The target is the N-terminal domain-containing protein of phosphotransferase system enzyme I from Photobacterium, and the sequence shown may be just one domain of it. Its binding site is a helical surface where acidic and basic side chains mix with hydrophobic ones. The binder is a nanobody of 113 residues.

Target sequence: MLAGITTLKNNTYNQTPVSKNQHLPIPRYSIGKNKFETEMIRFYRARDKVQCHLEQLRDQTAENNDRKQAQVFELYIQLLTNHDVETATNDAVADGLNIEAAALDALDKYTDLLILLDNKRFAQQDRYIKELNHKLLWHLAQV

Starting nanobody: QVQLQESGGGLVQAGGSLRLSCAASGNTFSLIYMGWYRQAPGKEREFVAAILRGGGTDYADSVKGRFTISRDNAKNTVYLQMNSLKPEDTAVYYCASGGRNYWGQGTQVTVSS

A model of the two together, with the target as the first chain:
Amino acid sequence: MLAGITTLKNNTYNQTPVSKNQHLPIPRYSIGKNKFETEMIRFYRARDKVQCHLEQLRDQTAENNDRKQAQVFELYIQLLTNHDVETATNDAVADGLNIEAAALDALDKYTDLLILLDNKRFAQQDRYIKELNHKLLWHLAQV
Amino acid sequence: QVQLQESGGGLVQAGGSLRLSCAASGNTFSLIYMGWYRQAPGKEREFVAAILRGGGTDYADSVKGRFTISRDNAKNTVYLQMNSLKPEDTAVYYCASGGRNYWGQGTQVTVSS
Repeated sequence: MLAGITTLKNNTYNQTPVSKNQHLPIPRYSIGKNKFETEMIRFYRARDKVQCHLEQLRDQTAENNDRKQAQVFELYIQLLTNHDVETATNDAVADGLNIEAAALDALDKYTDLLILLDNKRFAQQDRYIKELNHKLLWHLAQV
Repeated sequence: QVQLQESGGGLVQAGGSLRLSCAASGNTFSLIYMGWYRQAPGKEREFVAAILRGGGTDYADSVKGRFTISRDNAKNTVYLQMNSLKPEDTAVYYCASGGRNYWGQGTQVTVSS
């Protein structure tokens, strides 16, 4: 838990008002044509921060011989960096959708497809996607 | 899938300049978002600058105004012009493609006081 007392950040009980990120609704609005690259930069910077944190968690748990938990973090990284998710995000922003909605729609769609293709392996993905979505939204809001 | 080759690192006095280059090859989607990260001894690798194929750029606050990223899409090469260098800029600089997905081998930049 972050000692900044916060958000995701904050729990029950020494939290700051900024822990609202845990419950932040996904904003959905149109952007102007000239905002495409600005929105994609927001995505890449947020993804970088989430991915860096997940890599640290994966490596720490692998170092502690918790192979099962390290595989969960690796799965989060694969979902976050999936090429089809990135392409769908890019296409939605090019069509004028803000990055928050574009990225989260793409993550949800890809997760739904994985569950359809291999339900047994991916039945727990909904929980992982909600956690990933929350972390990504939090970093997008930091701009 | 992606190969990244950095050059241009070296030793420079504070206040000086260096220009890093990164020659890249790979599929088109992997080269859309390219950038530079750096890692000082004992520290985590940190974002420095990035550029989209269309020219949009982003910089870490610590380098904004001193560093300029650019790219030549015909050569698939990304450049980092580093001006007004400070000792705290000393690090291994890594070219990256797709964010944190593909890395070059790194090039050392050392800024002496």

Residues are numbered sequentially along each chain, not by an antibody convention. Nothing here is measured in a lab: structures and outcomes alike are computed. Every swap is in the binder, and each round is compared with the parent sequence, the best design up to that point.

## Round 1

Would you keep the Phe29Tyr/Gly54Leu/Arg100Asp variant or drop it?

Result: Drop it; predicted binding suffers badly. In the parent, CDR1's Phe29 rests against target His83, and the backbone of CDR2's Gly54 hydrogen-bonds to target Glu37. CDR3's Arg100 forms salt bridges with target Asp48 and Glu55 and lies along Gln51 and Cys52. The variant cannot be placed reliably. An aspartate facing two acids is a plausible cause, though the three swaps cannot be separated.

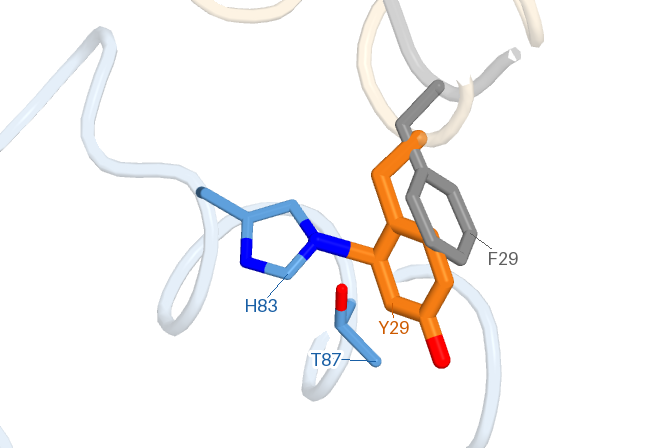
Phe29Tyr beside target His83 and Thr87, with the old side chain gray, the new one orange and target residues blue. These views use one predicted model apiece and draw its polar contacts as dashes; only those that persist from model to model count as bonds in the text.

## Round 2

If the binder carried Asp58Glu/Arg100Ile, would its predicted binding get stronger?

Result: No, it would weaken sharply. The parent's Asp58, in CDR2, touches target Ile41 and pairs with target Arg45. Glutamate lengthens that side chain, while isoleucine removes the positive charge at 100. No dependable pose emerges, and either swap could be responsible.

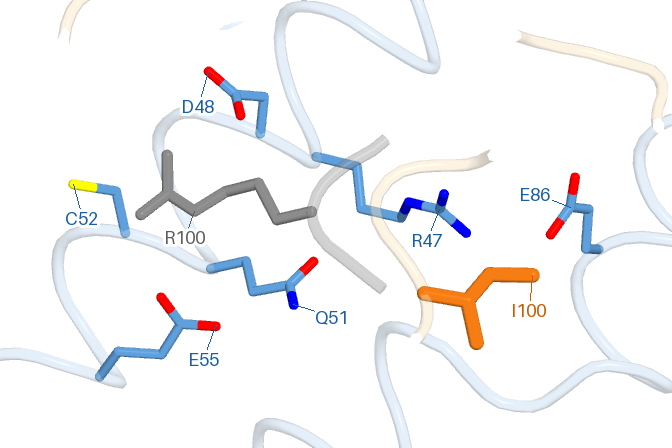
Arg100Ile laid onto the parent's pose, near target Asp48, Gln51, Cys52 and Glu55.

## Round 3

Is Gly54Asp/Asp58Glu/Arg100Ile expected to increase affinity for the target?

Result: No; a large decrease is expected. The previous pair is joined by an acid at 54, whose backbone bonds to target Glu37 in the parent. Like charges might repel there, but the pose is uncertain and the other two swaps already do badly without it.

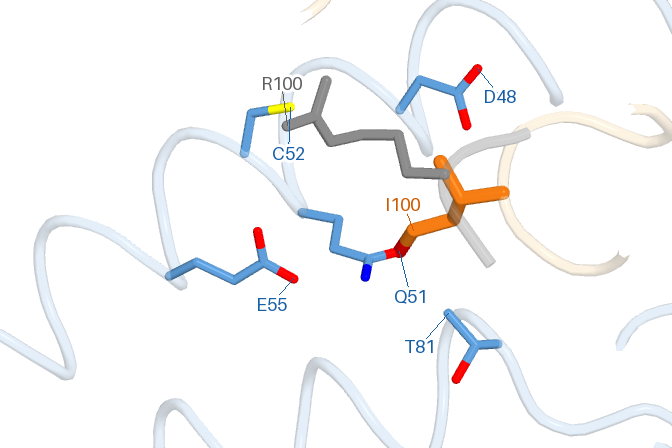
Arg100Ile with target Asp48, Gln51, Cys52, Glu55 and Thr81.

## Round 4

Would you keep Asp58Glu on its own, or drop it?

Result: Drop it; modelled binding falls steeply. The charge is unchanged, yet one extra methylene leaves the binder without a convincing placement. This suggests that fitting against target Ile41 while pairing with Arg45 depends on aspartate's short reach.

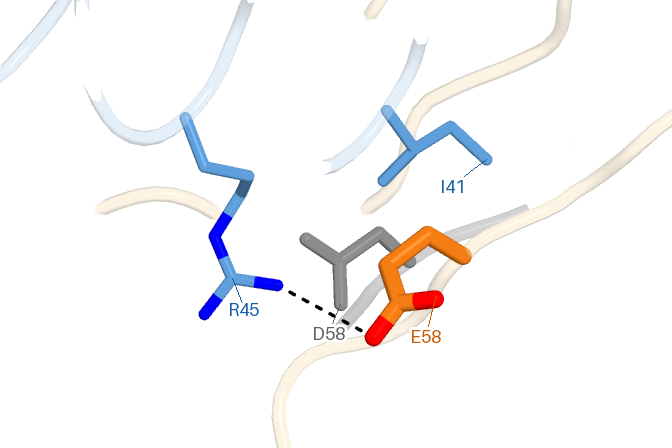
Asp58Glu beside target Ile41 and Arg45.

## Round 5

With Arg100Asn alone, would the binder be predicted to hold the target more tightly?

Result: No, its hold would weaken. Asparagine is polar but short and neutral, so it cannot replace the salt bridges to target Asp48 and Glu55. The new pose is unresolved, but arginine's charge and length both seem likely to matter.

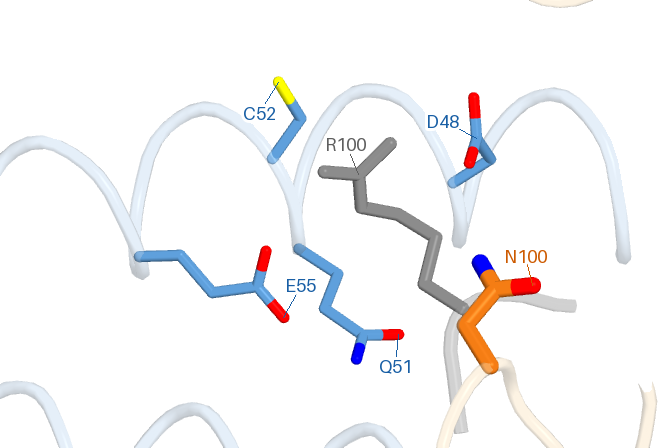
Arg100Asn superimposed on the parent's pose, with target Asp48, Gln51, Cys52 and Glu55.

## Round 6

Is Thr57Val/Arg100Asn expected to raise affinity?

Result: No; a decrease is expected. CDR2's Thr57 only grazes target Ile41 in the parent. Valine offers a more hydrophobic side chain of similar size, but the variant fares much like Arg100Asn alone and again has no reliable pose.

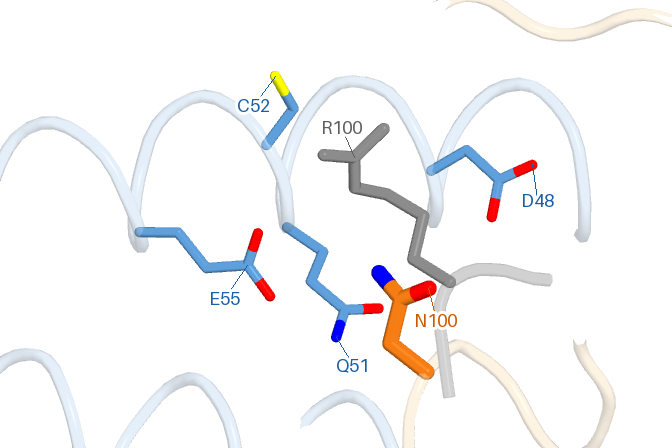
Arg100Asn among target Asp48, Gln51, Cys52 and Glu55.

## Round 7

Should Leu52Arg be kept or dropped?

Result: Drop it; predicted binding suffers greatly. CDR2's Leu52 nestles against target Glu37, Ile41 and Tyr44. Arginine could in principle pair with Glu37, but no trustworthy complex forms. A long, charged side chain probably suits this largely hydrophobic patch poorly.

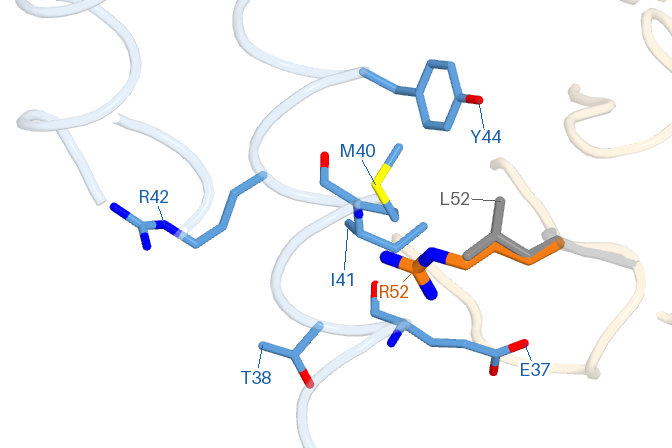
Leu52Arg laid onto the parent's pose, near target Glu37, Met40, Ile41 and Tyr44.

## Round 8

If the binder carried Gly54Arg/Arg100Pro, would modelled binding strengthen?

Result: No, it would become much weaker. Arginine at 54 brings an opposite charge toward target Glu37 but gives up glycine's flexibility. Proline at 100 removes the side chain that bridges two target acids and constrains CDR3. With no settled pose, their shares of the loss are unknown.

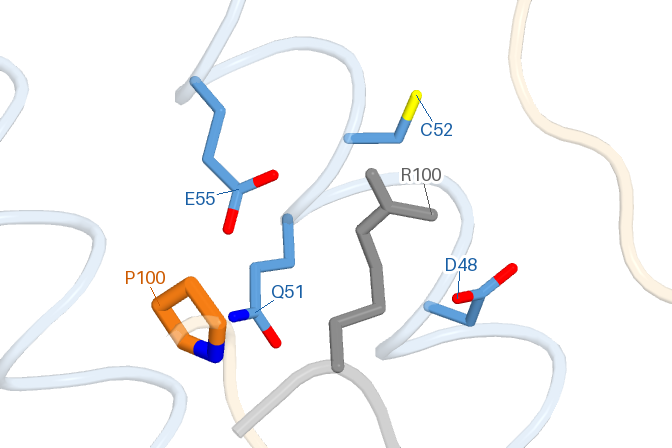
Arg100Pro overlaid on the parent's pose, with target Asp48, Gln51, Cys52 and Glu55.

## Round 9

Is Leu52Val expected to increase affinity?

Result: No; affinity is expected to fall. Valine is still hydrophobic, but it is shorter and branches nearer the backbone. Although the pose is too uncertain to show it, valine may fail to reach the surface of target Ile41 and Tyr44 that leucine covers.

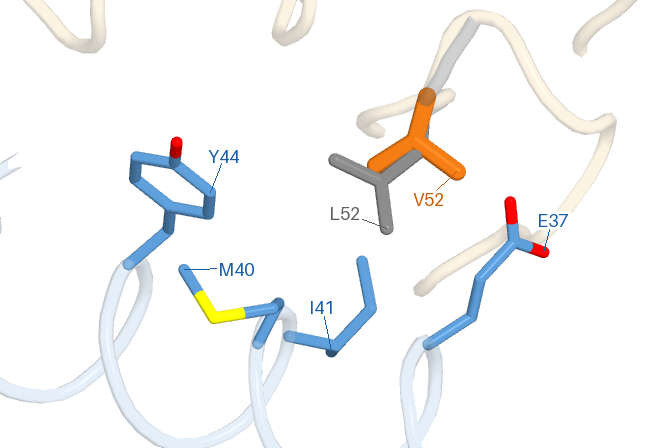
Leu52Val placed on the parent's pose, beside target Glu37, Met40, Ile41 and Tyr44.

## Round 10

Would you keep or drop Arg100Ser?

Result: Drop it; computed binding declines. Serine hydrogen-bonds to target Gln51, but the salt bridges to Asp48 and Glu55 disappear. The binder also shifts, and its Phe29 leaves target His83. One neutral hydrogen bond appears to be a poor substitute for arginine's contacts.

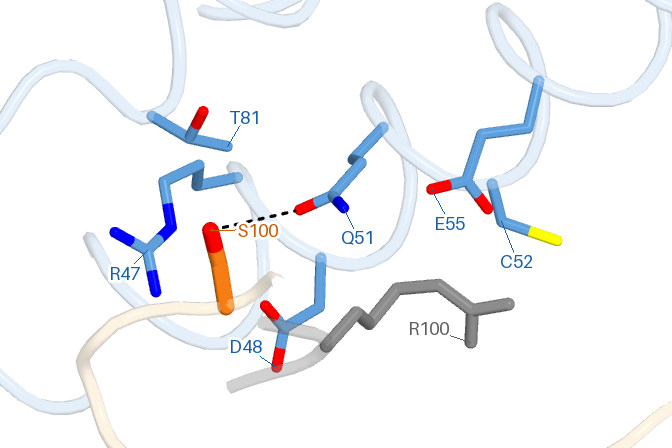
Arg100Ser with target Arg47, Asp48, Gln51, Cys52 and Glu55.

## Round 11

If the binder carried Ile32Met/Tyr59Arg, would its predicted binding get stronger?

Result: Yes, it would, and this variant becomes the parent sequence. CDR1's Ile32 brushes target Tyr44, and the longer, more flexible methionine brushes Asn90 as well. CDR2's Tyr59 lightly touches target Arg45, whereas its replacement makes no lasting contact. These small changes do not explain the gain or show which swap supplies it.

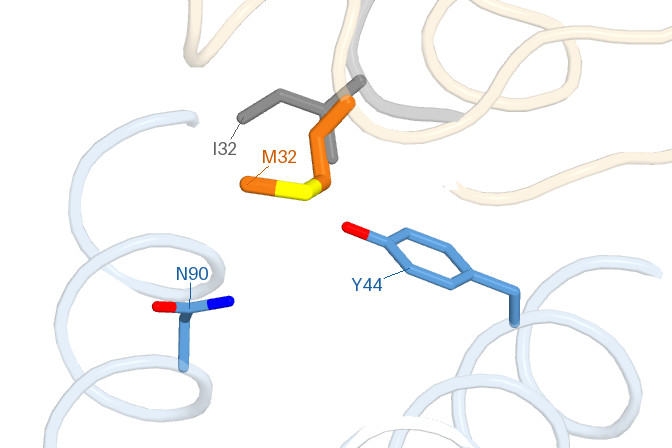
Ile32Met near target Tyr44 and Asn90.

## Round 12

Is Phe29Ser/Arg59Tyr/Arg100Ile expected to improve on the new parent's affinity?

Result: No; a large drop is expected. In this parent, Phe29 lies against target His83, Glu86, Thr87 and Asn90, and serine holds none of them steadily. Position 59, restored to tyrosine, has no steady contact either way. Ile100 still touches target Gln51 but loses both salt bridges. The binder's framework Arg45 picks up target Glu55, apparently without offsetting the combined losses.

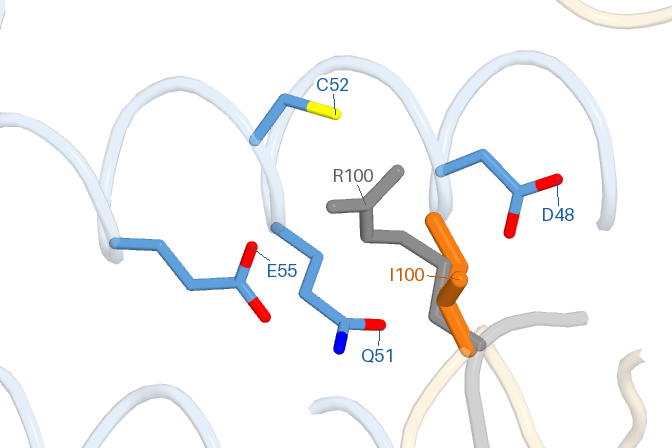
Arg100Ile beside target Asp48, Gln51, Cys52 and Glu55.

## Round 13

Would you keep the Leu52Glu/Thr57Gly/Asp58Met variant or drop it?

Result: Drop it; predicted binding is far poorer. Glutamate puts a negative charge where Leu52 meets target Glu37, Met40, Ile41 and Tyr44. Glycine removes a side chain that skims Ile41, and methionine cannot form Asp58's salt bridge to target Arg45. The pose is undetermined, and no single swap can be blamed.

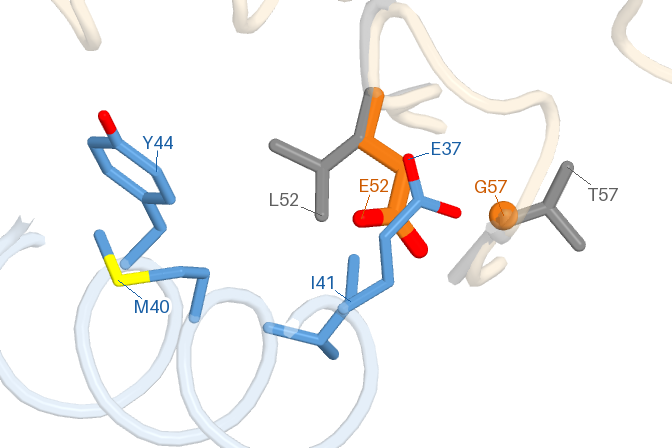
Leu52Glu and Thr57Gly laid onto the parent's pose, with target Glu37, Met40, Ile41 and Tyr44.

## Round 14

With Tyr33Arg/Gly56Ala/Thr57Ala, would modelled binding get stronger?

Result: Yes, it would, and all three swaps carry forward. In CDR1, Arg33 lies against target Tyr44 as tyrosine did and adds a salt bridge to Asp48, while Arg100 gives up its own bridge to that acid. Ala56 packs against target Glu37 in place of glycine's backbone hydrogen bond, and position 57 still only grazes Ile41. Giving each of the two target acids its own arginine may help, but no swap is tested alone.

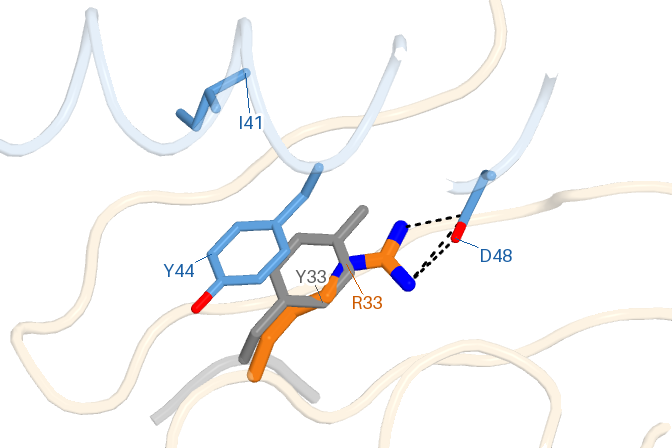
Tyr33Arg with target Ile41, Tyr44 and Asp48.

## Round 15

Is Ser30Gly expected to increase affinity?

Result: Yes, an increase is expected, and Gly30 joins the parent sequence. CDR1's Ser30 has no persistent target contact, and glycine makes only a glancing one with target His83. That seems too little to account for the gain. Glycine's backbone freedom may let the loop settle more comfortably.

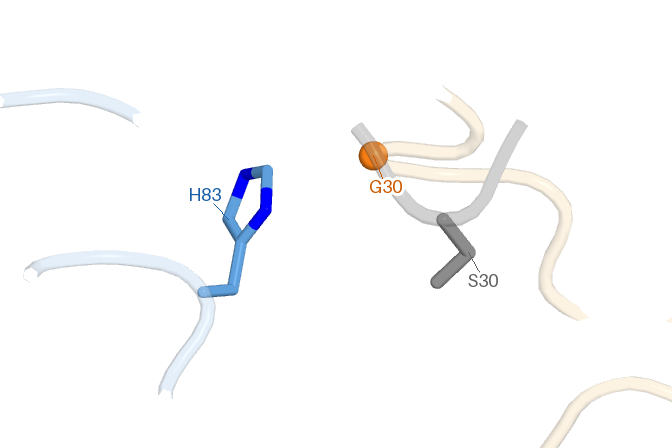
Ser30Gly near target His83.

## Round 16

Should the Arg33Leu/Leu52Asn variant be kept or dropped?

Result: Drop it; computed binding suffers heavily. Both parent residues lean on target Tyr44. Leucine at 33 removes a positive charge close to target Arg47, but also the salt bridge to Asp48, while asparagine makes position 52 smaller and polar. No credible pose remains, and either change could contribute.

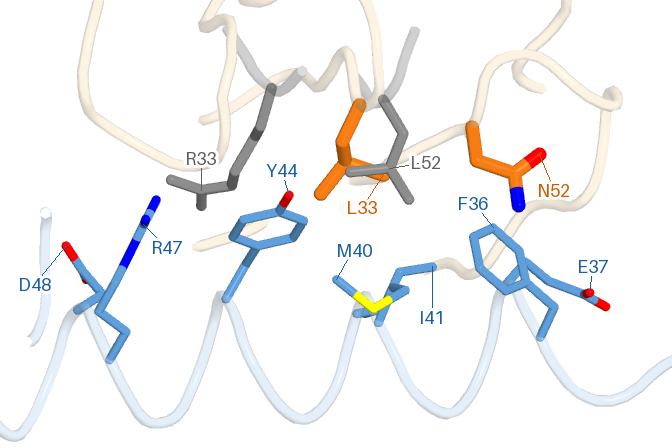
Arg33Leu and Leu52Asn set on the target surface that includes Glu37, Ile41, Tyr44, Arg47 and Asp48.

## Round 17

If the binder carried Phe29Tyr/Gly30Leu/Leu52Phe, would its predicted binding get stronger?

Result: No, it would weaken greatly. Phe29, which by now only brushes target His83, becomes a tyrosine that hydrogen-bonds to Asn90 and the Thr87 backbone. Leu30 presses on His83, and Phe52 extends from target Tyr44 to Glu37, Met40 and Ile41. The binder shifts, gaining backbone hydrogen bonds to Glu37, while its Met32 loses target Glu86 and Asn90. The added bulk may displace it from a better fit, but the contacts alone do not explain so large a loss.

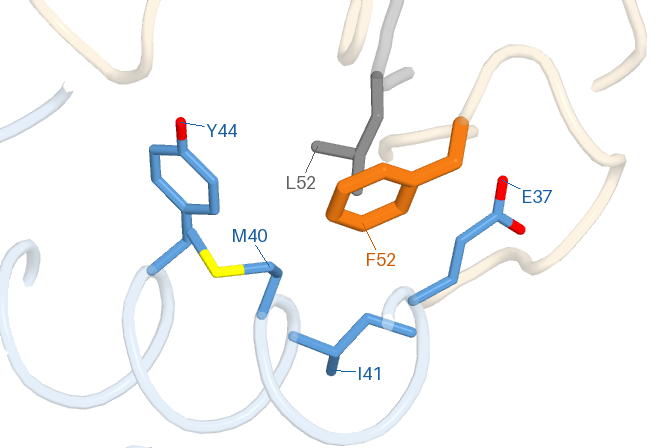
Leu52Phe against target Glu37, Met40, Ile41 and Tyr44.

## Round 18

Is Phe29Gly/Gly30Leu expected to raise affinity?

Result: No; a decrease is expected. Gly29 skims target His83 as phenylalanine did, and Leu30 makes fuller contact with it than glycine. In CDR3, Gly98 gains a backbone hydrogen bond to target Arg47, but Arg100 and Asn101 lose their hydrogen bonds to Gln51, and Arg100 leaves Cys52. Changing CDR1 thus seems to disturb contacts elsewhere, though neither swap is isolated.

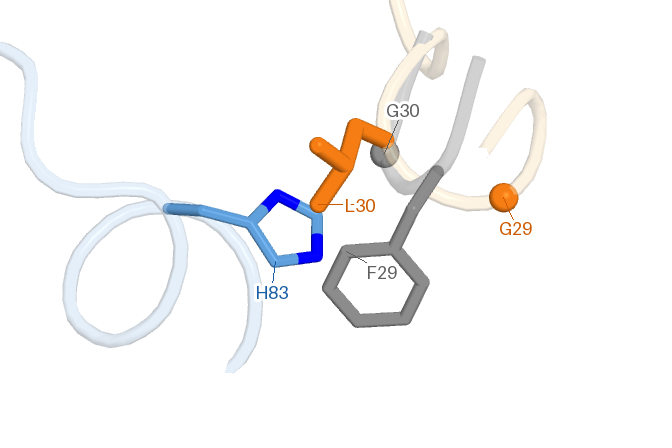
Phe29Gly and Gly30Leu beside target His83.

## The final design

The best design is the one from round 15, carrying Ser30Gly/Ile32Met/Tyr33Arg/Gly56Ala/Thr57Ala/Tyr59Arg. It is predicted to bind far better than the starting nanobody, and its interface is modelled with confidence.

Final nanobody: QVQLQESGGGLVQAGGSLRLSCAASGNTFGLMRMGWYRQAPGKEREFVAAILRGGAADRADSVKGRFTISRDNAKNTVYLQMNSLKPEDTAVYYCASGGRNYWGQGTQVTVSS

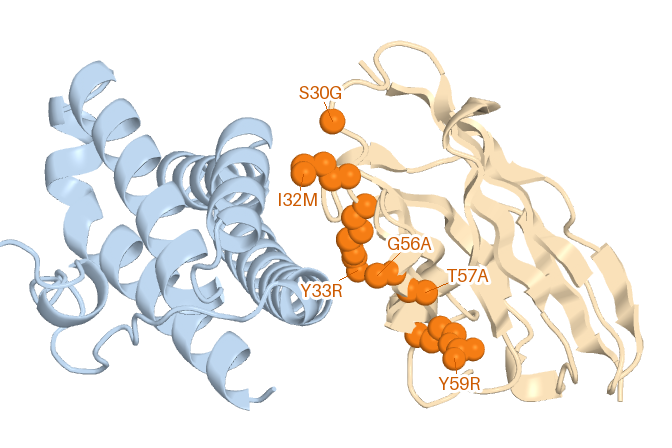
The whole final complex, with the target pale blue, the binder pale orange and side chains that differ from the start shown as orange spheres.

## What this target wants

The predictions favor long, positive side chains facing the target's acids. Binder Arg100 pairs with Glu55 and lies along Gln51 and Cys52, while Arg33 pairs with Asp48 and rests on Tyr44, despite the nearby target Arg47. The binder's framework Tyr37 adds a hydrogen bond to Asp48, and its Asn101 bonds to target Gln51 and Thr81.

In CDR2, the predictions favor close attention to size: leucine at 52 against target Tyr44, and aspartate at 58 against target Ile41 and Arg45. In CDR1 they favor glycine at 30. Met32, against target Glu86, Thr87 and Asn90, and Ala56, against Glu37, also belong to the final interface, though each arrives alongside other swaps.

The changes they disfavor most clearly are shortening and neutralizing Arg100, lengthening Asp58, and making Leu52 smaller or charged. Extra bulk at 30 and 52, and replacements for Gly54 or Phe29, appear only in losing combinations, so those warnings are less certain.